The binder covers a mostly helical patch on the carrier domain of SidD, a nonribosomal peptide synthetase from Aspergillus fumigatus. The patch exposes several hydrophobic side chains, with serines and aspartates in the adjoining loops.

Target sequence: RELSDLERRLRQAWSQTLKLQACSIRLQDNFFALGGDSLTAMKLVSVCRSQGLDLSVTSMFSNPTLSAMASVVRICD

Starting minibinder, 94 residues long: SFEEYSRLYKKALKELMERIEKEKEKHPKLVKEAKKYKEESEKILEKGPLTEESAARLLVHFISITMIVSKINPELFEFAPELLEPLENASMEL

In silico complex, binder last:
Amino acid sequence: RELSDLERRLRQAWSQTLKLQACSIRLQDNFFALGGDSLTAMKLVSVCRSQGLDLSVTSMFSNPTLSAMASVVRICD
Amino acid sequence: SFEEYSRLYKKALKELMERIEKEKEKHPKLVKEAKKYKEESEKILEKGPLTEESAARLLVHFISITMIVSKINPELFEFAPELLEPLENASMEL
Repeated sequence: RELSDLERRLRQAWSQTLKLQACSIRLQDNFFALGGDSLTAMKLVSVCRSQGLDLSVTSMFSNPTLSAMASVVRICD
Repeated sequence: SFEEYSRLYKKALKELMERIEKEKEKHPKLVKEAKKYKEESEKILEKGPLTEESAARLLVHFISITMIVSKINPELFEFAPELLEPLENASMEL
């Protein structure tokens, strides 16, 4: 299926954070299984914030896949 | 405040490490790794008033310990969001 706008933006943030090509990141991929750790989790929160996206590490543990994480990420006002 | 964050952190760390210690015989290497992060956190807390940078370092260590819990016992990992959420919320107020 097509990626939503939030899914595309989050995939870019994952790509930047994990230093992976965005095209290699699938909707069902798990951030931590792709090599995410405590440092990159905090970096992802920061990268998202710089792009107007609100994400917490707590929510990443409960929603570790790209699709699930995109469903809980919020646009900052 | 940084002082309230420090108190919350110490409480959460104690609760998490108590649960990890119960797994020492089954997972001695992972428990040892978690204790290393615990010791690093204690050094930061001992050095005095926290800064934004040191509070962030504490949070990174707590997240690292939480990830080790998931390797030891996935059922125990279900408690990690309950311990982490108050700390993350408090750190955002700093």

All structures and binding outcomes here come from computation, not measurement.

Helix 3 of the binder lies across target Ser38, Leu39 and Met42, while helix 4 meets target Ser56, Val57 and Thr58. Both helices reach target Phe61. Each mutant is compared with the baseline, the best design so far.

## Mutant 1: positions 32, 91 and 92

The variant with Lys32→Glu, Ser91→Tyr and Met92→Arg is predicted to bind far more avidly than the starting design. On helix 4, Ser91 has no lasting contact, whereas the larger Tyr91 rests against target Met42. Met92 only grazes target Arg49 and Asp54. Arg92 forms a salt bridge with Asp54 and a hydrogen bond to the backbone of target Leu55, although it sits near the like charge of Arg49. Position 32, on helix 2, makes no steady contact in either form.

The new contacts plausibly help, but no single substitution can take the credit. All three enter the baseline.

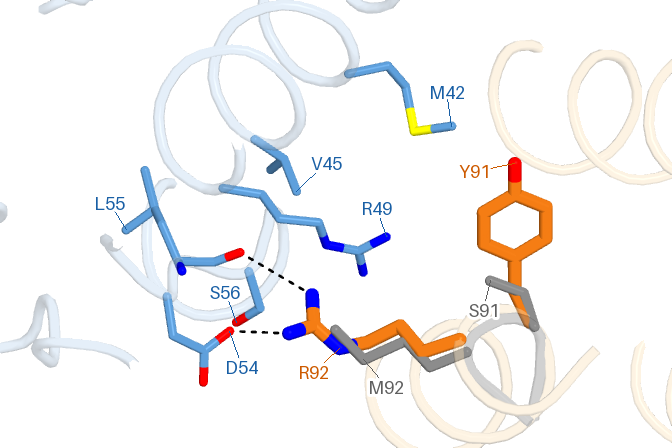
Met92→Arg and Ser91→Tyr, with old side chains in gray, new ones in orange, and target residues including Met42, Arg49, Asp54 and Leu55 in blue. Each close-up shows one of several predicted models, with close polar atoms joined by dashes; the text counts only contacts that most of the models share.

## Mutant 2: positions 63, 64 and 84

Together, Ile63→Val, Ser64→Glu and Leu84→Lys are predicted to be highly unfavorable for binding. In the baseline, Ile63 nestles among target Ser38, Met42, Val57 and Phe61, Ser64 hydrogen-bonds to target Ser38, and Leu84 covers target Thr58 and Phe61. The mutant cannot be placed reliably on the target. Trimming one hydrophobic side chain while adding two charges may spoil the fit, and none of these changes is kept.

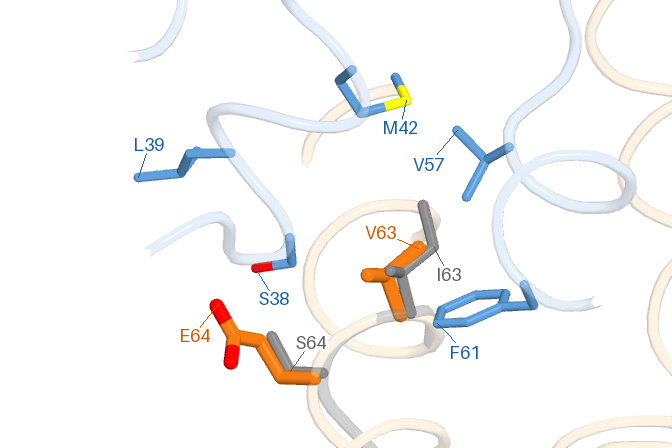
Ile63→Val and Ser64→Glu, overlaid on the baseline pose beside target Ser38, Met42, Val57 and Phe61.

## Mutant 3: positions 67, 81 and 84

In this binder, combining Met67→Tyr, Pro81→Trp and Leu84→Ser sharply reduces predicted binding. Met67, on helix 3, normally lies against target Phe32, Asp37 and Phe61, and Pro81, on helix 4, brushes target Thr58 and Phe61. No dependable bound arrangement emerges. The two rings may crowd the interface while serine gives up leucine's packing, but these effects cannot be separated. The baseline stands.

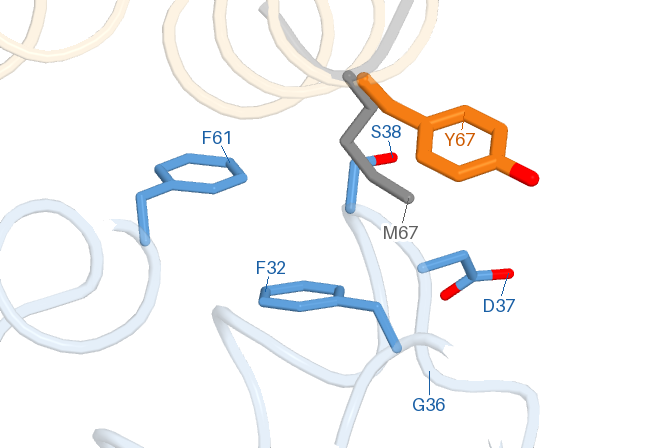
Met67→Tyr, overlaid on the baseline pose near target Phe32, Asp37 and Phe61.

## Mutant 4: position 56

In the Ala56→Tyr variant, modelled recognition of the target is about the same. Alanine on helix 3 scarcely reaches target Met42, and tyrosine packs against it. The added contact may be redundant, since binder Leu59, Ile63 and Tyr91 already touch that methionine. Ala56 stays.

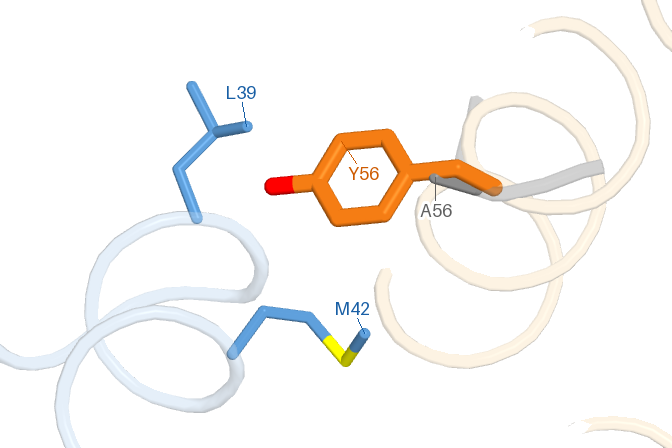
Ala56→Tyr beside target Leu39 and Met42.

## Mutant 5: position 66

The Thr66→Val variant is predicted to bind more avidly than the baseline. Both side chains reach from helix 3 to target Phe61. Valine has nearly the shape of threonine, with a methyl in place of the hydroxyl, so it probably offers the ring a better nonpolar neighbor. Val66 is carried forward.

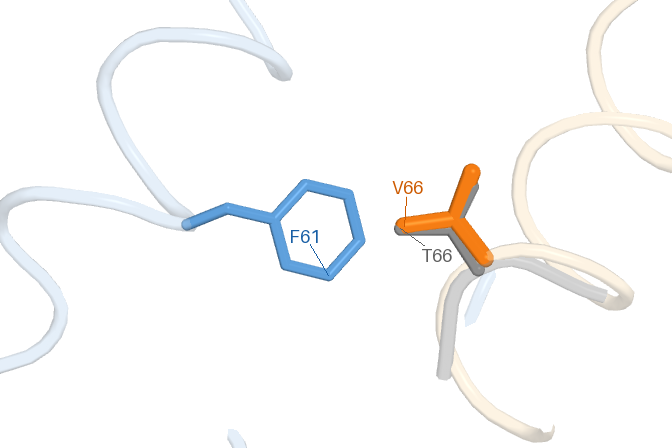
Thr66→Val next to target Phe61.

## Mutant 6: position 63

Ile63→Phe is computed to be strongly unfavorable for binding. The ring retains contact with target Ser38, Val57 and Phe61 and reaches Phe32 and Ala41, but leaves Met42. Elsewhere, binder Met67, Leu84 and Tyr91 lose their contacts with target Asp37, Val57 and Met42, respectively. Such scattered losses suggest that an oversized side chain shifts the whole interface. Ile63 stays.

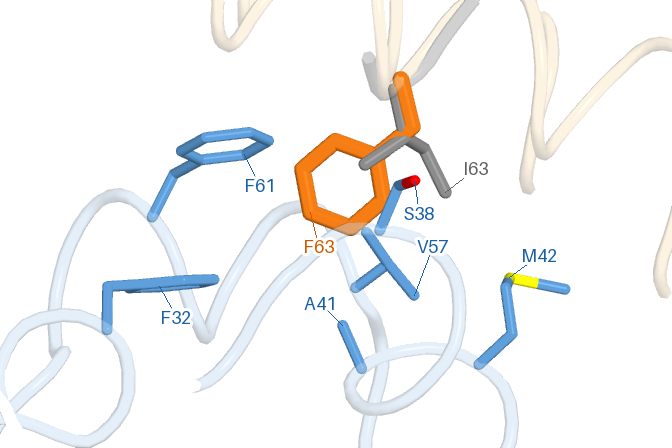
Ile63→Phe among target Phe32, Ser38, Ala41, Met42, Val57 and Phe61.

## Mutant 7: position 85

Glu85→Leu is expected to reduce binding. Either residue on helix 4 leans on target Thr58, so the contacts do not explain the loss. The baseline keeps glutamate.

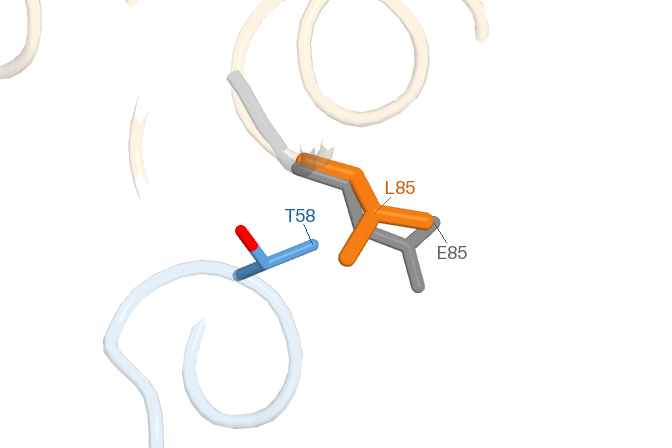
Glu85→Leu beside target Thr58.

## Mutant 8: position 88

With Glu88→Asp, predicted recognition of the target is far poorer. Glu88, on helix 4, sits against target Ser56 and Val57 and hydrogen-bonds to the backbone of Val57 and Thr58, as well as to the Thr58 side chain. The mutant yields no trustworthy pose. Aspartate keeps the charge but is one methylene shorter, probably too short to make the same bonds. Glu88 remains.

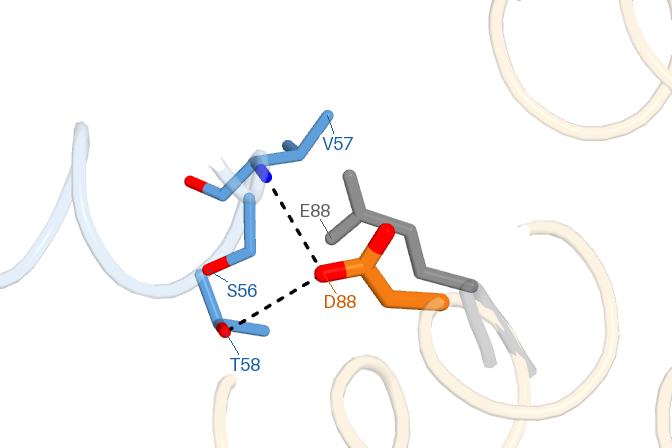
Glu88→Asp near target Ser56, Val57 and Thr58.

## Mutant 9: position 92

The Arg92→Thr variant is expected to bind about as well as the baseline. The salt bridge to target Asp54 and the backbone bond to Leu55 disappear, leaving a glancing contact with target Arg49. Meanwhile, binder Val60 picks up target Met42. Either that packing compensates, or arginine's polar contacts are worth less than they appear. Arg92 is retained.

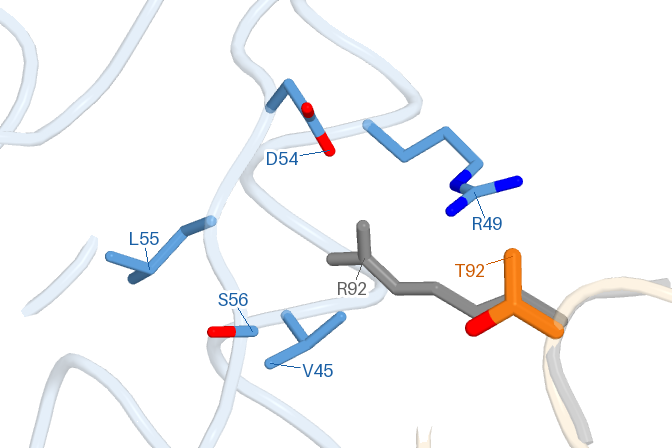
Arg92→Thr near target Arg49, Asp54 and Leu55.

## Mutant 10: position 85

Glu85→Lys is predicted to be very unfavorable for binding. Lysine still touches target Thr58, so again the contacts offer no explanation. The decline from glutamate through leucine to lysine suggests a preference for negative charge here, even without a salt bridge to the target. Glu85 stays.

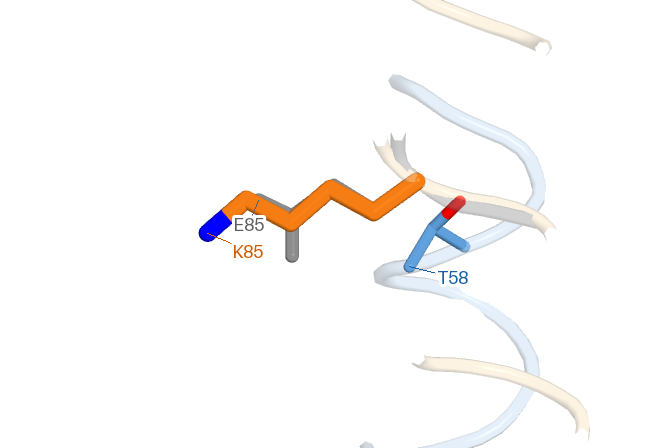
Glu85→Lys beside target Thr58.

## Mutant 11: position 47

In this binder, Lys47→Ala does not appreciably alter computed binding. The position lies on helix 2, and neither residue steadily engages the target, which probably explains the tolerance. The baseline is unchanged.

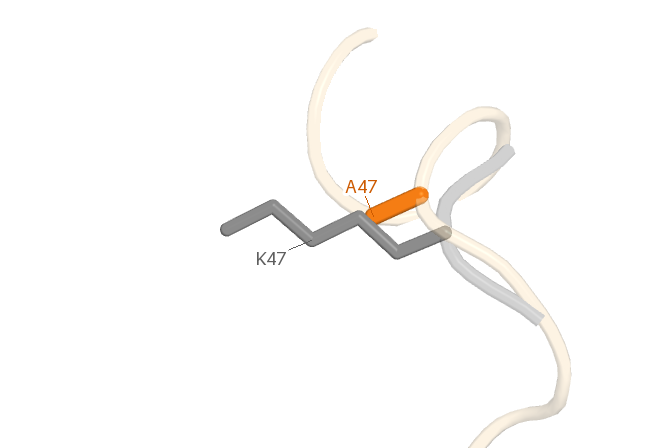
Lys47→Ala, with no target residue close enough to draw.

## Mutant 12: position 63

In the Ile63→Tyr variant, recognition of the target is expected to be much poorer. Isoleucine fits among target Ser38, Met42, Val57 and Phe61, whereas the tyrosine mutant has no convincing placement. As with phenylalanine, the ring seems too bulky for this space, and Ile63 is kept.

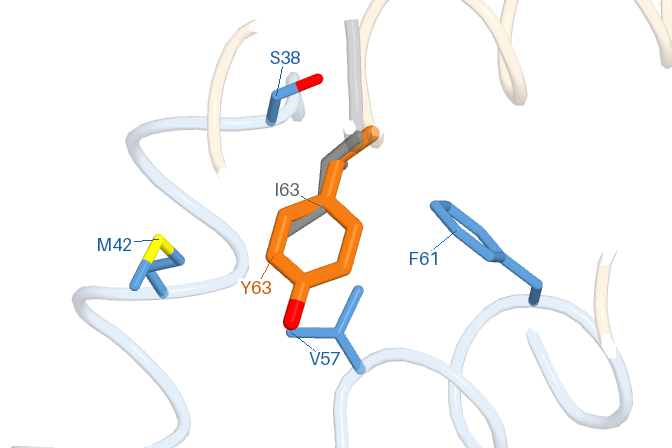
Ile63→Tyr with target Ser38, Met42, Val57 and Phe61.

## Mutant 13: position 84

The Leu84→Asp variant is predicted to bind far less avidly than the baseline. Leu84, on helix 4, touches target Val57, Thr58 and Phe61 in the current baseline; with aspartate, the binder's position becomes uncertain. Burying a charge against this largely nonpolar surface is probably costly. The earlier mutants containing lysine or serine here are also consistent with a need for hydrophobic packing. Leu84 remains.

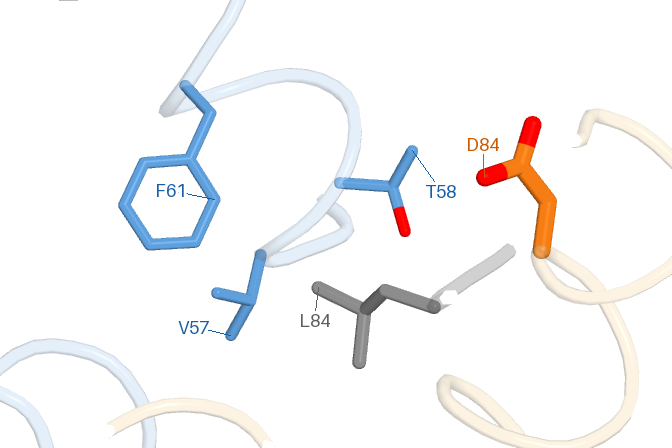
Leu84→Asp, overlaid on the baseline pose beside target Val57, Thr58 and Phe61.

## Mutant 14: position 81

Pro81→Lys is modelled as favorable for binding. Proline only skims target Thr58 and Phe61, while lysine lies along Phe61 and hydrogen-bonds to target Ser62. Its long hydrocarbon stem and polar tip may suit this boundary between a ring and a polar loop residue. Binder Val60 also gains target Met42 and Leu84 loses target Val57, so a small repositioning may contribute. Lys81 joins the baseline.

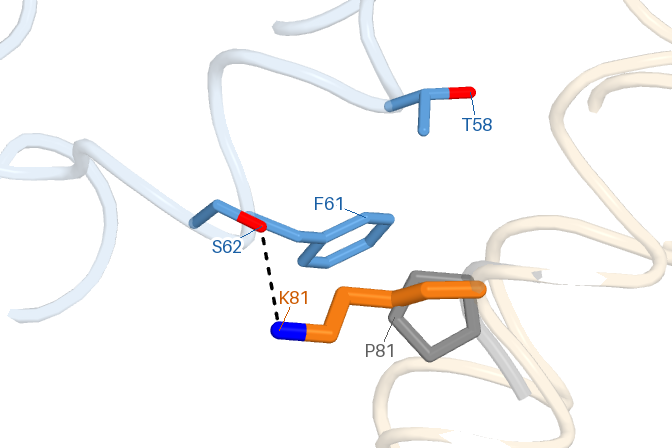
Pro81→Lys near target Thr58, Phe61 and Ser62.

## Mutant 15: positions 59, 88 and 91

Combining Leu59→Trp, Glu88→Trp and Tyr91→Asn greatly reduces predicted binding. In the baseline, Leu59 and Tyr91 both contact target Met42, and Glu88 bonds to target Val57 and Thr58. No reliable complex emerges for the mutant. Losing glutamate might be enough, given the aspartate result, but the other substitutions could also contribute. None is adopted.

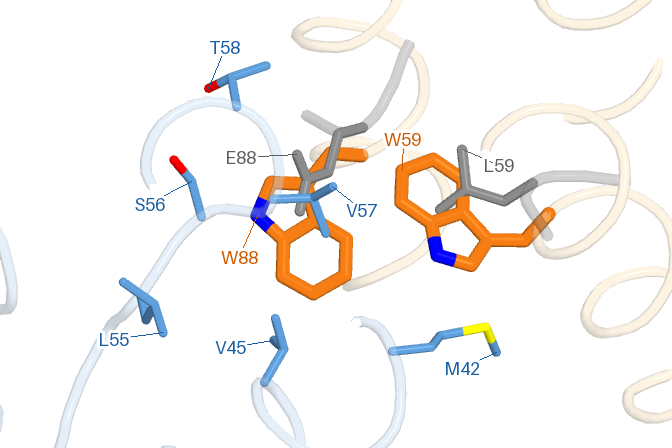
Glu88→Trp and Leu59→Trp near target Met42, Ser56, Val57 and Thr58.

## Mutant 16: positions 56, 63 and 64

With Ala56→Val, Ile63→Phe and Ser64→Arg, computed recognition of the target is far poorer. These helix 3 changes replace a light touch on target Met42, isoleucine's packing and the hydrogen bond to target Ser38, and the new pose is too uncertain to interpret. Phe63 is damaging by itself, so the result says little about the other two. The baseline holds.

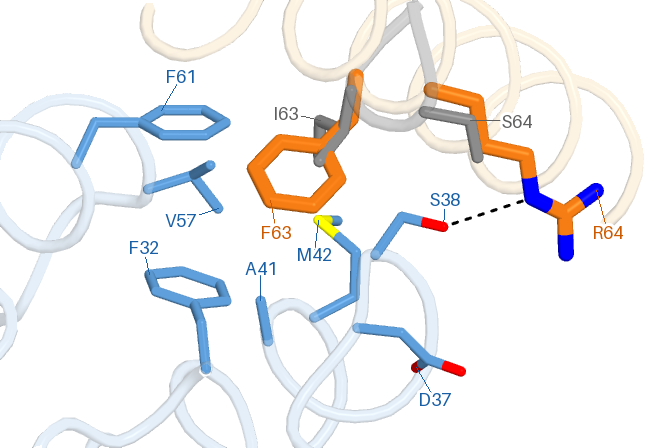
Ile63→Phe and Ser64→Arg near target Asp37, Ser38, Met42 and Phe61.

## Mutant 17: position 88

The Glu88→Ile variant is expected to bind much less avidly than the baseline. Isoleucine's side chain cannot make glutamate's hydrogen bonds to target Val57 and Thr58, and the mutant finds no well-defined pose. Together with the aspartate result, this suggests that both reach and hydrogen-bond acceptors matter. Glu88 is kept.

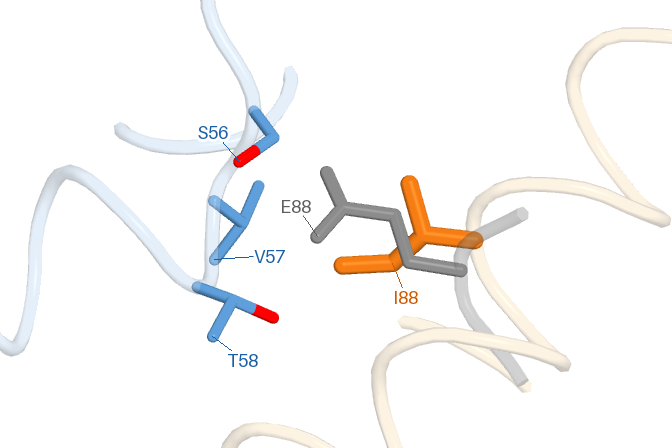
Glu88→Ile near target Ser56, Val57 and Thr58.

## What the target asks of a binder

The best design carries Lys32→Glu, Thr66→Val, Pro81→Lys, Ser91→Tyr and Met92→Arg. It is predicted to bind far better than the start, and its interface is modelled with confidence.

Final sequence: SFEEYSRLYKKALKELMERIEKEKEKHPKLVEEAKKYKEESEKILEKGPLTEESAARLLVHFISIVMIVSKINPELFEFAKELLEPLENAYREL

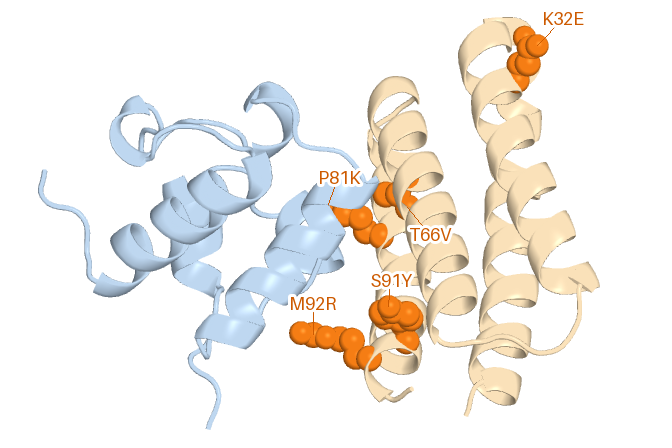
The whole final complex, with the target in pale blue, the binder in pale orange, and side chains that differ from the start as orange spheres.

The predictions favor a closely fitted hydrophobic center. Binder Ile63, Val66, Met67, Phe77 and Leu84 gather around target Phe61, while Leu59, Val60 and Tyr91 cover target Met42. Among these, single substitutions support isoleucine at 63, valine at 66 and leucine at 84; the others are not tested alone.

Around that center, the predictions favor a full-length glutamate at binder position 88 to reach the target backbone, another glutamate at 85, and lysine at 81 to bridge target Phe61 and Ser62. Binder positions 47, 56 and 92 tolerate the single substitutions tried. The changes to avoid in the binder are aromatic bulk at 63, a charge at 84, a hydrophobic or especially a positive residue at 85, and a shorter or nonpolar side chain at 88.